The target is a bacterial superoxide dismutase copper/zinc binding domain-containing protein.

Target sequence: MRSIACAALFLSATGMILAQNSYARAAAKPVTVDIKNAQGQSVGTATLTPATKGVTIKIDIKNLPPGEHSIHIHQVAKCEPPDFKSAGPHFSGGGHAHEGMPAGDIPDFALIVAADGTAHASTVAPNVTLGTDENSVFSNGGTAIVIHAVAGGTGSGAPPRIACGVITKPE

Starting binder: DDEEDENESLEEFFRRMRRRYSARPVRSRSGRPFLAFRDNGQTWYMPFSVVNDNLRRFYYDYLRRR

All structures and outcomes here are computed predictions, judged at the binding interface, and none is measured.

## Variant 1: position 2

With p.Asp2Tyr, the binder's predicted association with the target seems to improve on that of the starting design. Asp2, in the loop at the binder's N-terminus, has no lasting contact, whereas the longer tyrosine forms a hydrogen bond with target Lys58. That bond may help, but the binder also shifts on the target, so the gain need not be local. This variant becomes the reference, the best design so far.

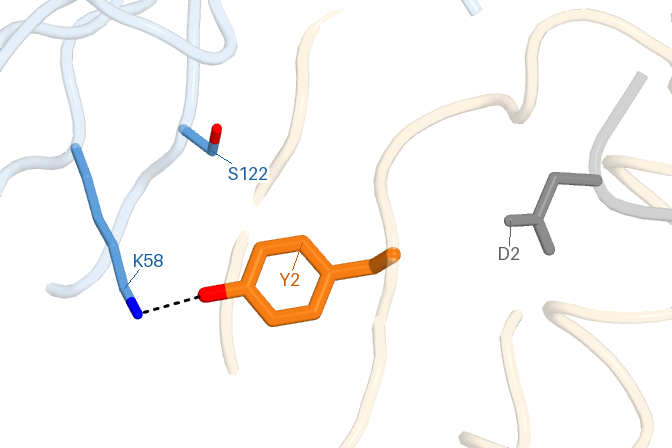
p.Asp2Tyr near target Lys58 and Ser122, with the old binder laid onto the new pose, the old side chain in gray, the new one in orange and target residues in blue. Only one of the repeated predictions is pictured each time, with dashes for its possible hydrogen bonds; the text goes by what most predictions agree on, which may be fewer bonds.

## Variant 2: position 57

Here p.Arg57Glu is evaluated, and the result is predicted to bind about as tightly as the reference. The position lies in the binder's second helix, and neither side chain holds a contact with the target. The pose moves, but the charge reversal seems to matter little, and Arg57 stays.

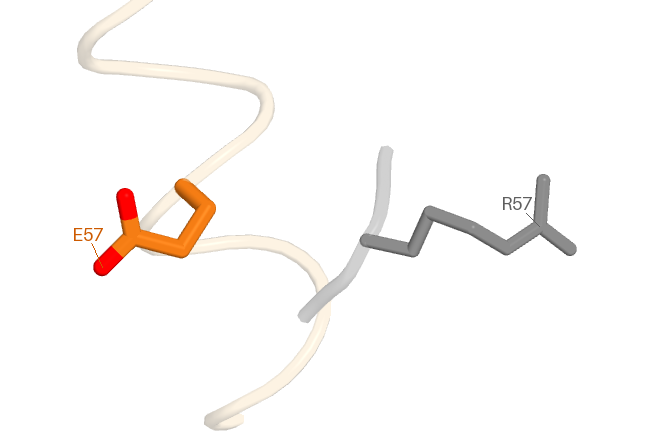
p.Arg57Glu with the old binder laid onto the new pose and no target residue close enough to draw.

## Variant 3: position 13

Under p.Phe13Trp, predicted affinity holds roughly steady. In the starting design, Phe13 of the binder's first helix rests against target Ala7 and Ala8, but in the reference it has no stable partner. The larger tryptophan finds none either, although the pose shifts. The mutation is not kept.

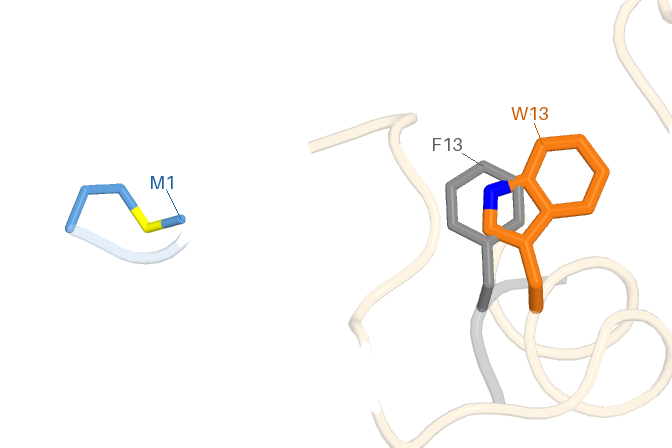
p.Phe13Trp with target Met1.

## Variant 4: position 34

With p.Phe34Leu, the modelled association deteriorates sharply. Phe34, on the binder's second strand, lies against target Phe109 and Ile112, and with leucine the binder can no longer be placed reliably. Leucine is also hydrophobic, but it is smaller and lacks a flat ring, which suggests that this patch needs the size and shape of an aromatic side chain. Phe34 is retained.

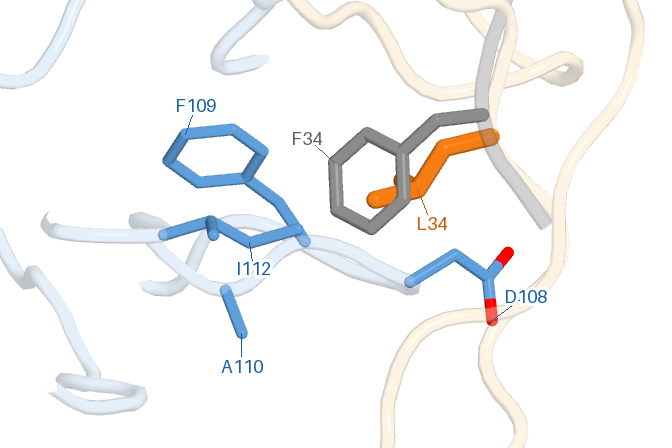
p.Phe34Leu with target Asp108, Phe109, Ala110 and Ile112.

## Variant 5: position 44

The mutation under test is p.Trp44Leu, and it gives a far looser predicted binder than the reference. Trp44, on the binder's third strand, covers target Lys58, His120 and Ala121. The variant has no dependable pose. A broad indole can lie across a lysine's aliphatic stem and a histidine ring together, and leucine is probably too small to span them. Trp44 stays.

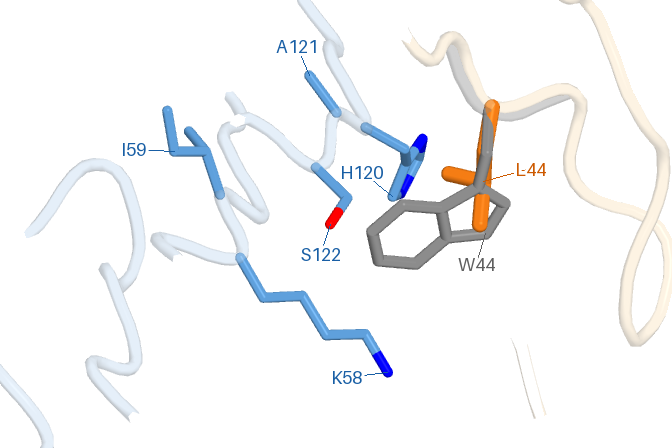
p.Trp44Leu, laid onto the earlier pose, with target Lys58, Ile59, His120, Ala121 and Ser122.

## Variant 6: positions 6, 7 and 45

Under p.Glu6Leu, p.Asn7Ser and p.Tyr45Ala together, predicted affinity goes down steeply, and the binding arrangement becomes uncertain. In the reference's N-terminal loop, Glu6 only grazes target Ile17 and Leu18, and Asn7 has no regular partner. Tyr45, on the third strand, leans on target Ile112 while its backbone hydrogen-bonds to the backbone of target His120 and Ser122.

Alanine could still make those backbone bonds, but it lacks the ring that meets Ile112. That makes position 45 a plausible cause, though the mutations cannot be separated here. None is carried forward.

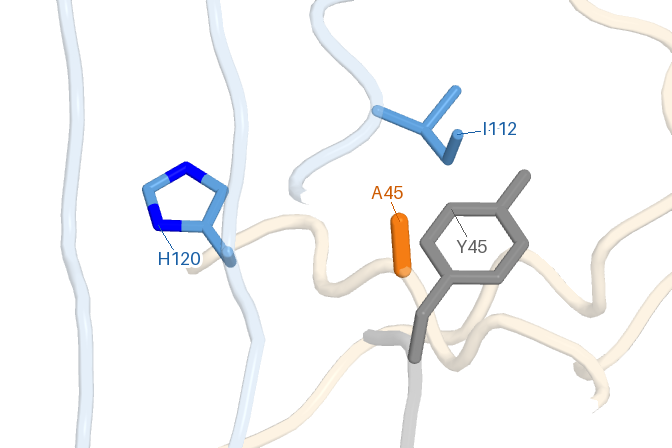
p.Tyr45Ala with target Ile112 and His120.

## Variant 7: position 42

With p.Gln42Thr, the computed association seems to deteriorate. Gln42, on the binder's third strand, sits against target His120, and threonine does too. The pose shifts, however, so that target Ile112 loses binder Tyr45 and meets binder Ser28. The short, branched threonine may reach His120 only at some cost to the fit nearby. The reference keeps Gln42.

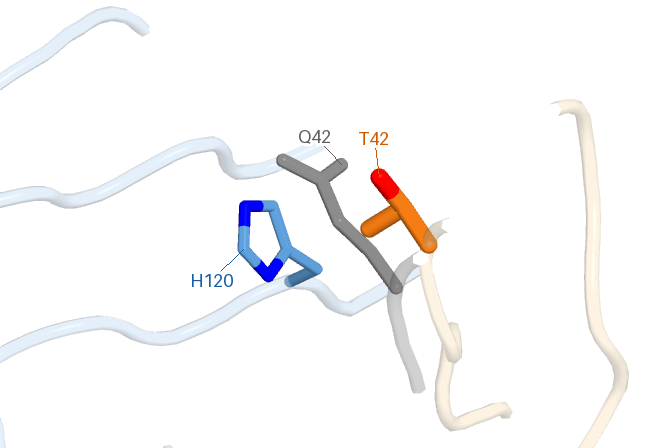
p.Gln42Thr with target His120.

## Variant 8: position 32

This variant carries p.Arg32Glu and is expected to bind much more loosely than the reference. Arg32, on the binder's second strand, forms a salt bridge with target Glu68 and lies against target Ala110. With glutamate, no convincing pose emerges. The likely reason is that the mutation removes the salt bridge and sets one negative charge against another. Arg32 stays.

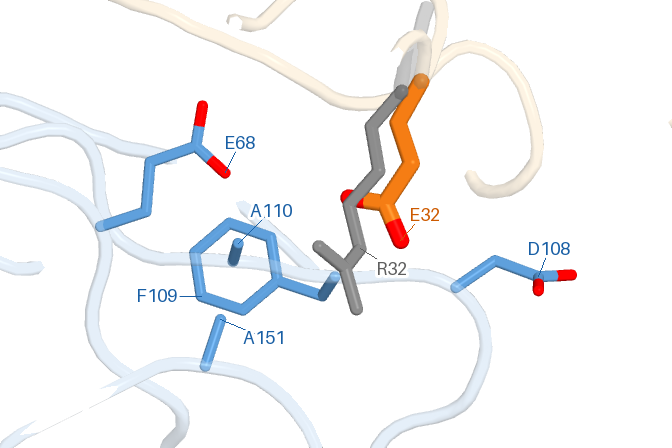
p.Arg32Glu with target Glu68, Asp108, Phe109, Ala110 and Ala151.

## Variant 9: position 7

Under p.Asn7Val, predicted affinity goes down. Neither residue makes a persistent contact from this part of the binder's N-terminal loop, so local contacts do not explain the loss. As in variant 7, the binder shifts, with its Tyr45 leaving target Ile112 and its Ser28 arriving there, which hints that this exchange is unfavorable. Asn7 is retained.

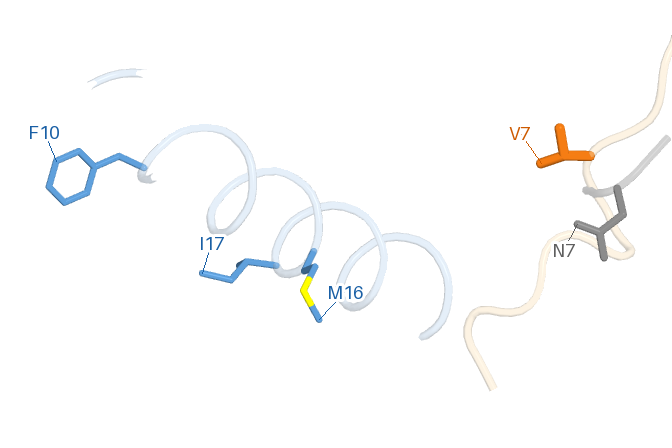
p.Asn7Val with target Phe10, Met16 and Ile17.

## Variant 10: position 34

With p.Phe34Tyr, the predicted association seems to improve. Tyrosine keeps the ring against target Phe109 and Ile112 and adds a hydrogen bond to the backbone of target Ala110. The pose shifts, and binder Ser28 reaches Ile112, this time without the loss of Tyr45.

Set beside the leucine variant, this suggests that the ring supplies the fit, while the hydroxyl satisfies a polar group at the edge of the hydrophobic patch. The variant, carrying Tyr2 and Tyr34, becomes the reference.

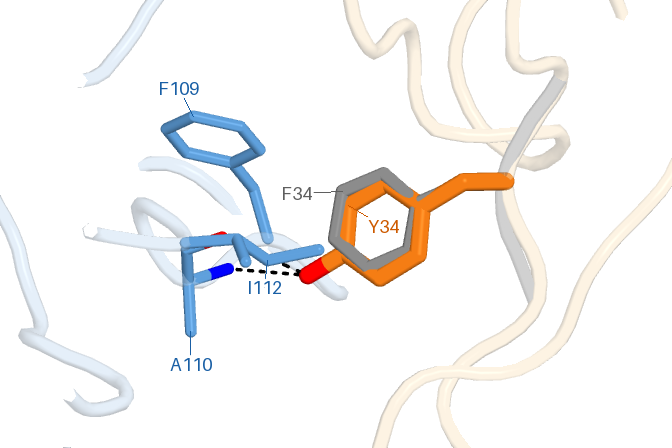
p.Phe34Tyr with target Phe109, Ala110 and Ile112.

## Variant 11: positions 2, 22 and 34

Here p.Tyr2Asp, p.Ser22Gly and p.Tyr34Phe are evaluated together, and the result is a looser predicted binder than the reference. Binder loop positions 2 and 22 have no lasting contacts before or after, so the earlier bond from Tyr2 to target Lys58 is already absent in this reference. Phe34 still meets target Phe109 and Ile112 but cannot bond to the Ala110 backbone, and the pose moves.

Losing that bond fits the result of variant 10. However, this variant undoes both earlier gains and adds a flexible glycine, so the cost cannot be assigned to one mutation. The reference stands.

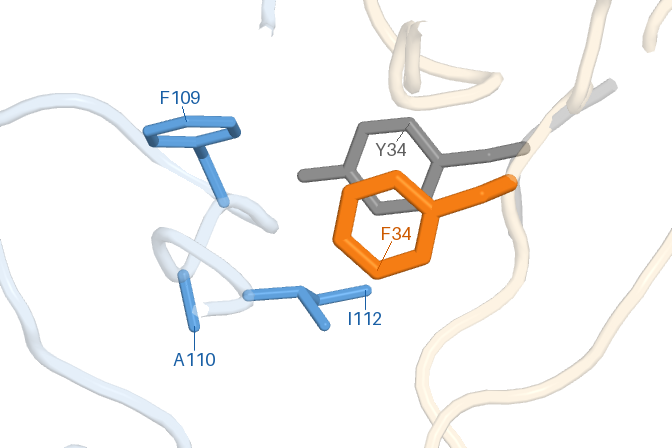
p.Tyr34Phe, with the old binder laid onto the new pose, beside target Phe109, Ala110 and Ile112.

## Variant 12: position 46

Under p.Met46Glu, computed affinity falls a long way. Met46, on the binder's third strand, only brushes target Ser122, yet the glutamate variant has no trustworthy pose. So light a contact does not account for the loss. A charge may be poorly tolerated beside the paired strands, or methionine may support the binder's own fold. Met46 stays.

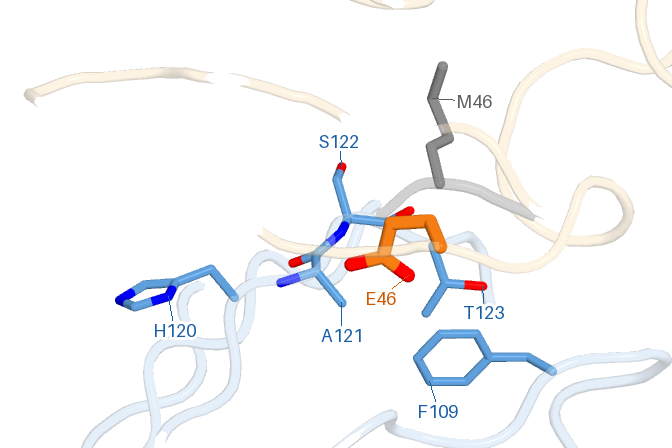
p.Met46Glu, laid onto the earlier pose, with target Phe109, His120, Ala121, Ser122 and Thr123.

## Variant 13: position 57

With p.Arg57Glu, now made in the Tyr34 reference, the predicted association seems to hold. Again the pose shifts, and neither side chain engages the target consistently from the second helix. The position appears indifferent to charge in both backgrounds tested, and Arg57 remains.

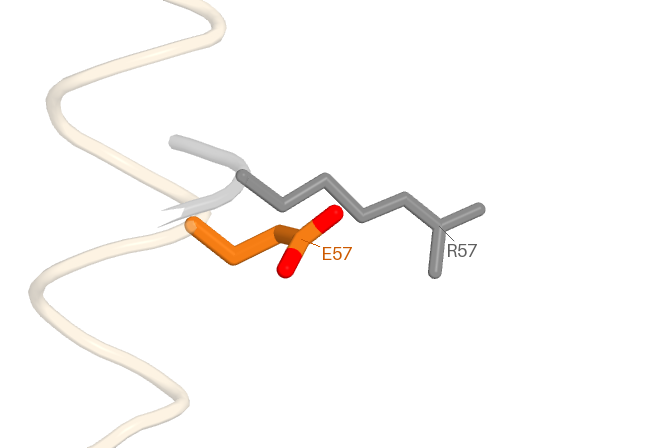
p.Arg57Glu in the Tyr34 background, with the old binder laid onto the new pose and no target residue near enough to show.

## Variant 14: positions 34, 42 and 45

The combination of p.Tyr34His, p.Gln42Asn and p.Tyr45Lys is predicted to bind far more loosely than the reference, and its placement on the target is unresolved. All three sites are on the binder's strands. In the reference, Tyr34 contacts target Phe109, Ala110 and Ile112, Gln42 meets His120, and Tyr45 rests on Ile112 while pairing with the target backbone.

Histidine offers a smaller, more polar ring, asparagine has less reach, and lysine brings a charge to a hydrophobic surface. Any of these could contribute, and none is kept.

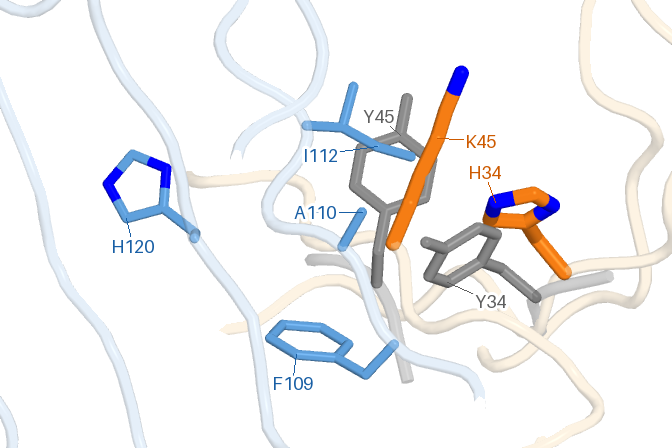
p.Tyr45Lys and p.Tyr34His, laid onto the earlier pose, with target Phe109, Ala110, Ile112 and His120.

## Variant 15: position 30

Under p.Ser30Asn, predicted affinity stays about level. Ser30, in the loop between the binder's first two strands, hydrogen-bonds to target Glu68 through its backbone and side chain. Asparagine preserves this bonding and also presses against Glu68 as the pose shifts. Either small polar donor seems to suit the carboxylate, and the added contact brings no clear benefit. Ser30 is retained.

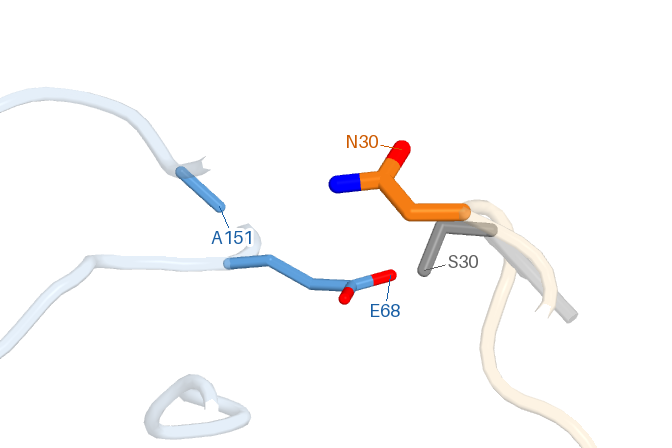
p.Ser30Asn with target Glu68 and Ala151.

## Variant 16: positions 14, 52 and 61

With p.Phe14Arg, p.Asn52Asp and p.Asp61Arg, the modelled association improves greatly. Binder position 14, in the first helix, and position 52, in the second, have no steady contacts before or after. Further along the second helix, Asp61 has none either, and Arg61 only skims target Pro30 and Thr49.

The clearer changes lie elsewhere, as the binder resettles. Its Gln42 gains a hydrogen bond to target His120, Met46 settles on Ser122, and Phe58 meets target Lys58. Meanwhile, binder Ser49 and Val50 stop packing against target Asp108 and Thr123, respectively. The gain may come from this new seating, but no single mutation can be credited. All three enter the new reference.

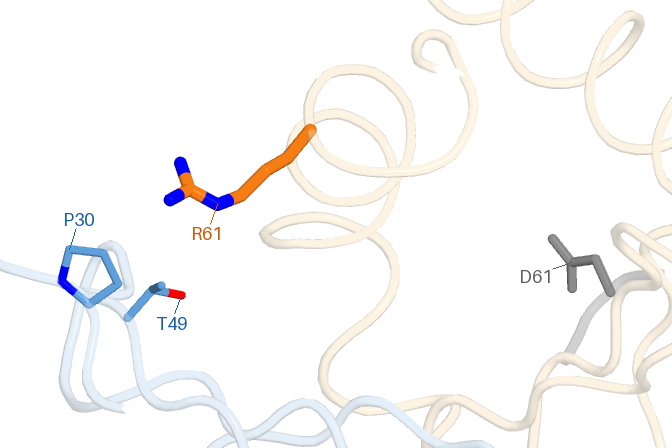
p.Asp61Arg, with the old binder laid onto the new pose, beside target Pro30 and Thr49.

## Variant 17: position 61

Next p.Arg61Glu is evaluated, and it yields a much looser predicted binder than the reference. The light contact with target Pro30 and Thr49 disappears, and binder Ser49 packs against target Asp108 again. These small changes hardly explain so large a loss.

Because position 61 changes alone, the result does suggest that arginine suits it much better than an acidic residue, consistent with the gain when Asp61 is replaced in variant 16. Pro30 and Thr49 are uncharged, so longer-range electrostatics or an effect within the binder may be involved. Arg61 stays.

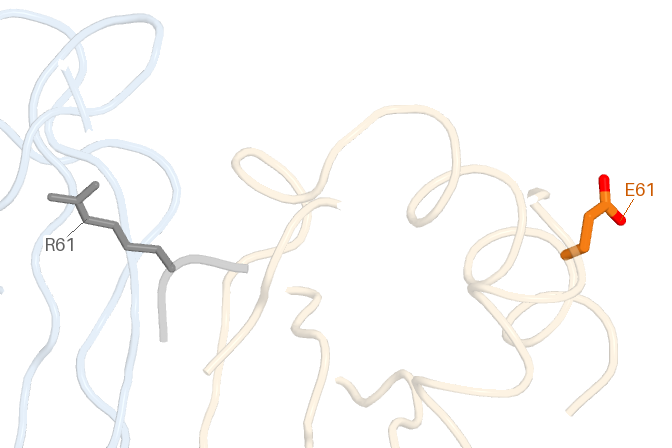
p.Arg61Glu with the old binder laid onto the new pose and no target residue within drawing distance.

## Variant 18: position 47

Under p.Pro47Phe, predicted affinity drops sharply. Pro47, on the binder's third strand, nestles against target Asp108, Phe109 and Thr123, and the variant cannot be positioned with any certainty. Phenylalanine is probably too bulky for this site, and it also removes proline's restraint on the backbone. Pro47 is kept.

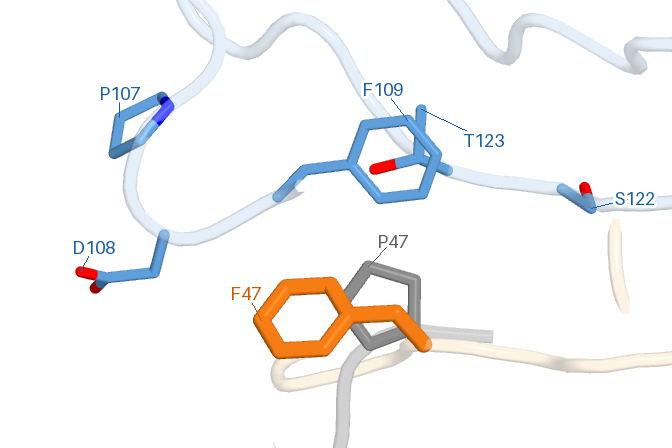
p.Pro47Phe with target Pro107, Asp108, Phe109, Ser122 and Thr123.

## The resulting design

The best design overall is variant 16, which carries p.Asp2Tyr, p.Phe14Arg, p.Phe34Tyr, p.Asn52Asp and p.Asp61Arg. It is predicted to bind far better than the starting design, and its interface is modelled with confidence.

Final binder: DYEEDENESLEEFRRRMRRRYSARPVRSRSGRPYLAFRDNGQTWYMPFSVVDDNLRRFYYRYLRRR

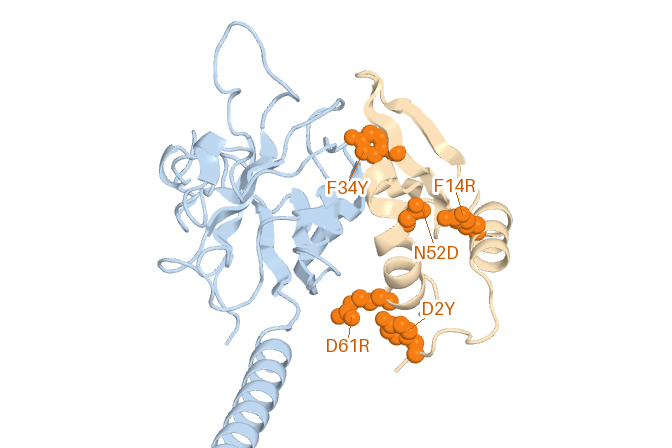
The whole final complex, with the target in pale blue, the binder in pale orange and side chains that differ from the start as orange spheres.

## What the predictions favor

The predictions favor a binder whose third strand pairs with the target backbone at His120 and Ser122, flanked by well-fitted side chains. Binder position 44 calls for a broad tryptophan over target Lys58, His120 and Ala121, and position 47 for a compact proline against Asp108, Phe109 and Thr123. Glutamine is preferred to threonine at 42, and methionine to glutamate at 46. Tyr45 is worth keeping against target Ile112, although it is only ever replaced alongside other mutations.

The target's hydrophobic Phe109 and Ile112 favor an aromatic ring at binder position 34, best of those tried a tyrosine that also bonds to the Ala110 backbone. Target Glu68 favors the positive charge of binder Arg32 and hydrogen-bond donors at positions 28 to 30, with serine or asparagine serving about equally at 30.

In the final model, the binder's second helix extends the interface, with Ser49 bonding to target Asp108, Val50 against Val124, Arg57 bonding to Thr52, and Phe58 and Tyr62 against Lys58. Arginine is favored at 61 despite its slight contact. The changes to avoid, by these predictions, are leucine in place of the rings at 34 or 44, a bulky residue at 47, valine at 7, and a negative charge at 32, 46 or 61.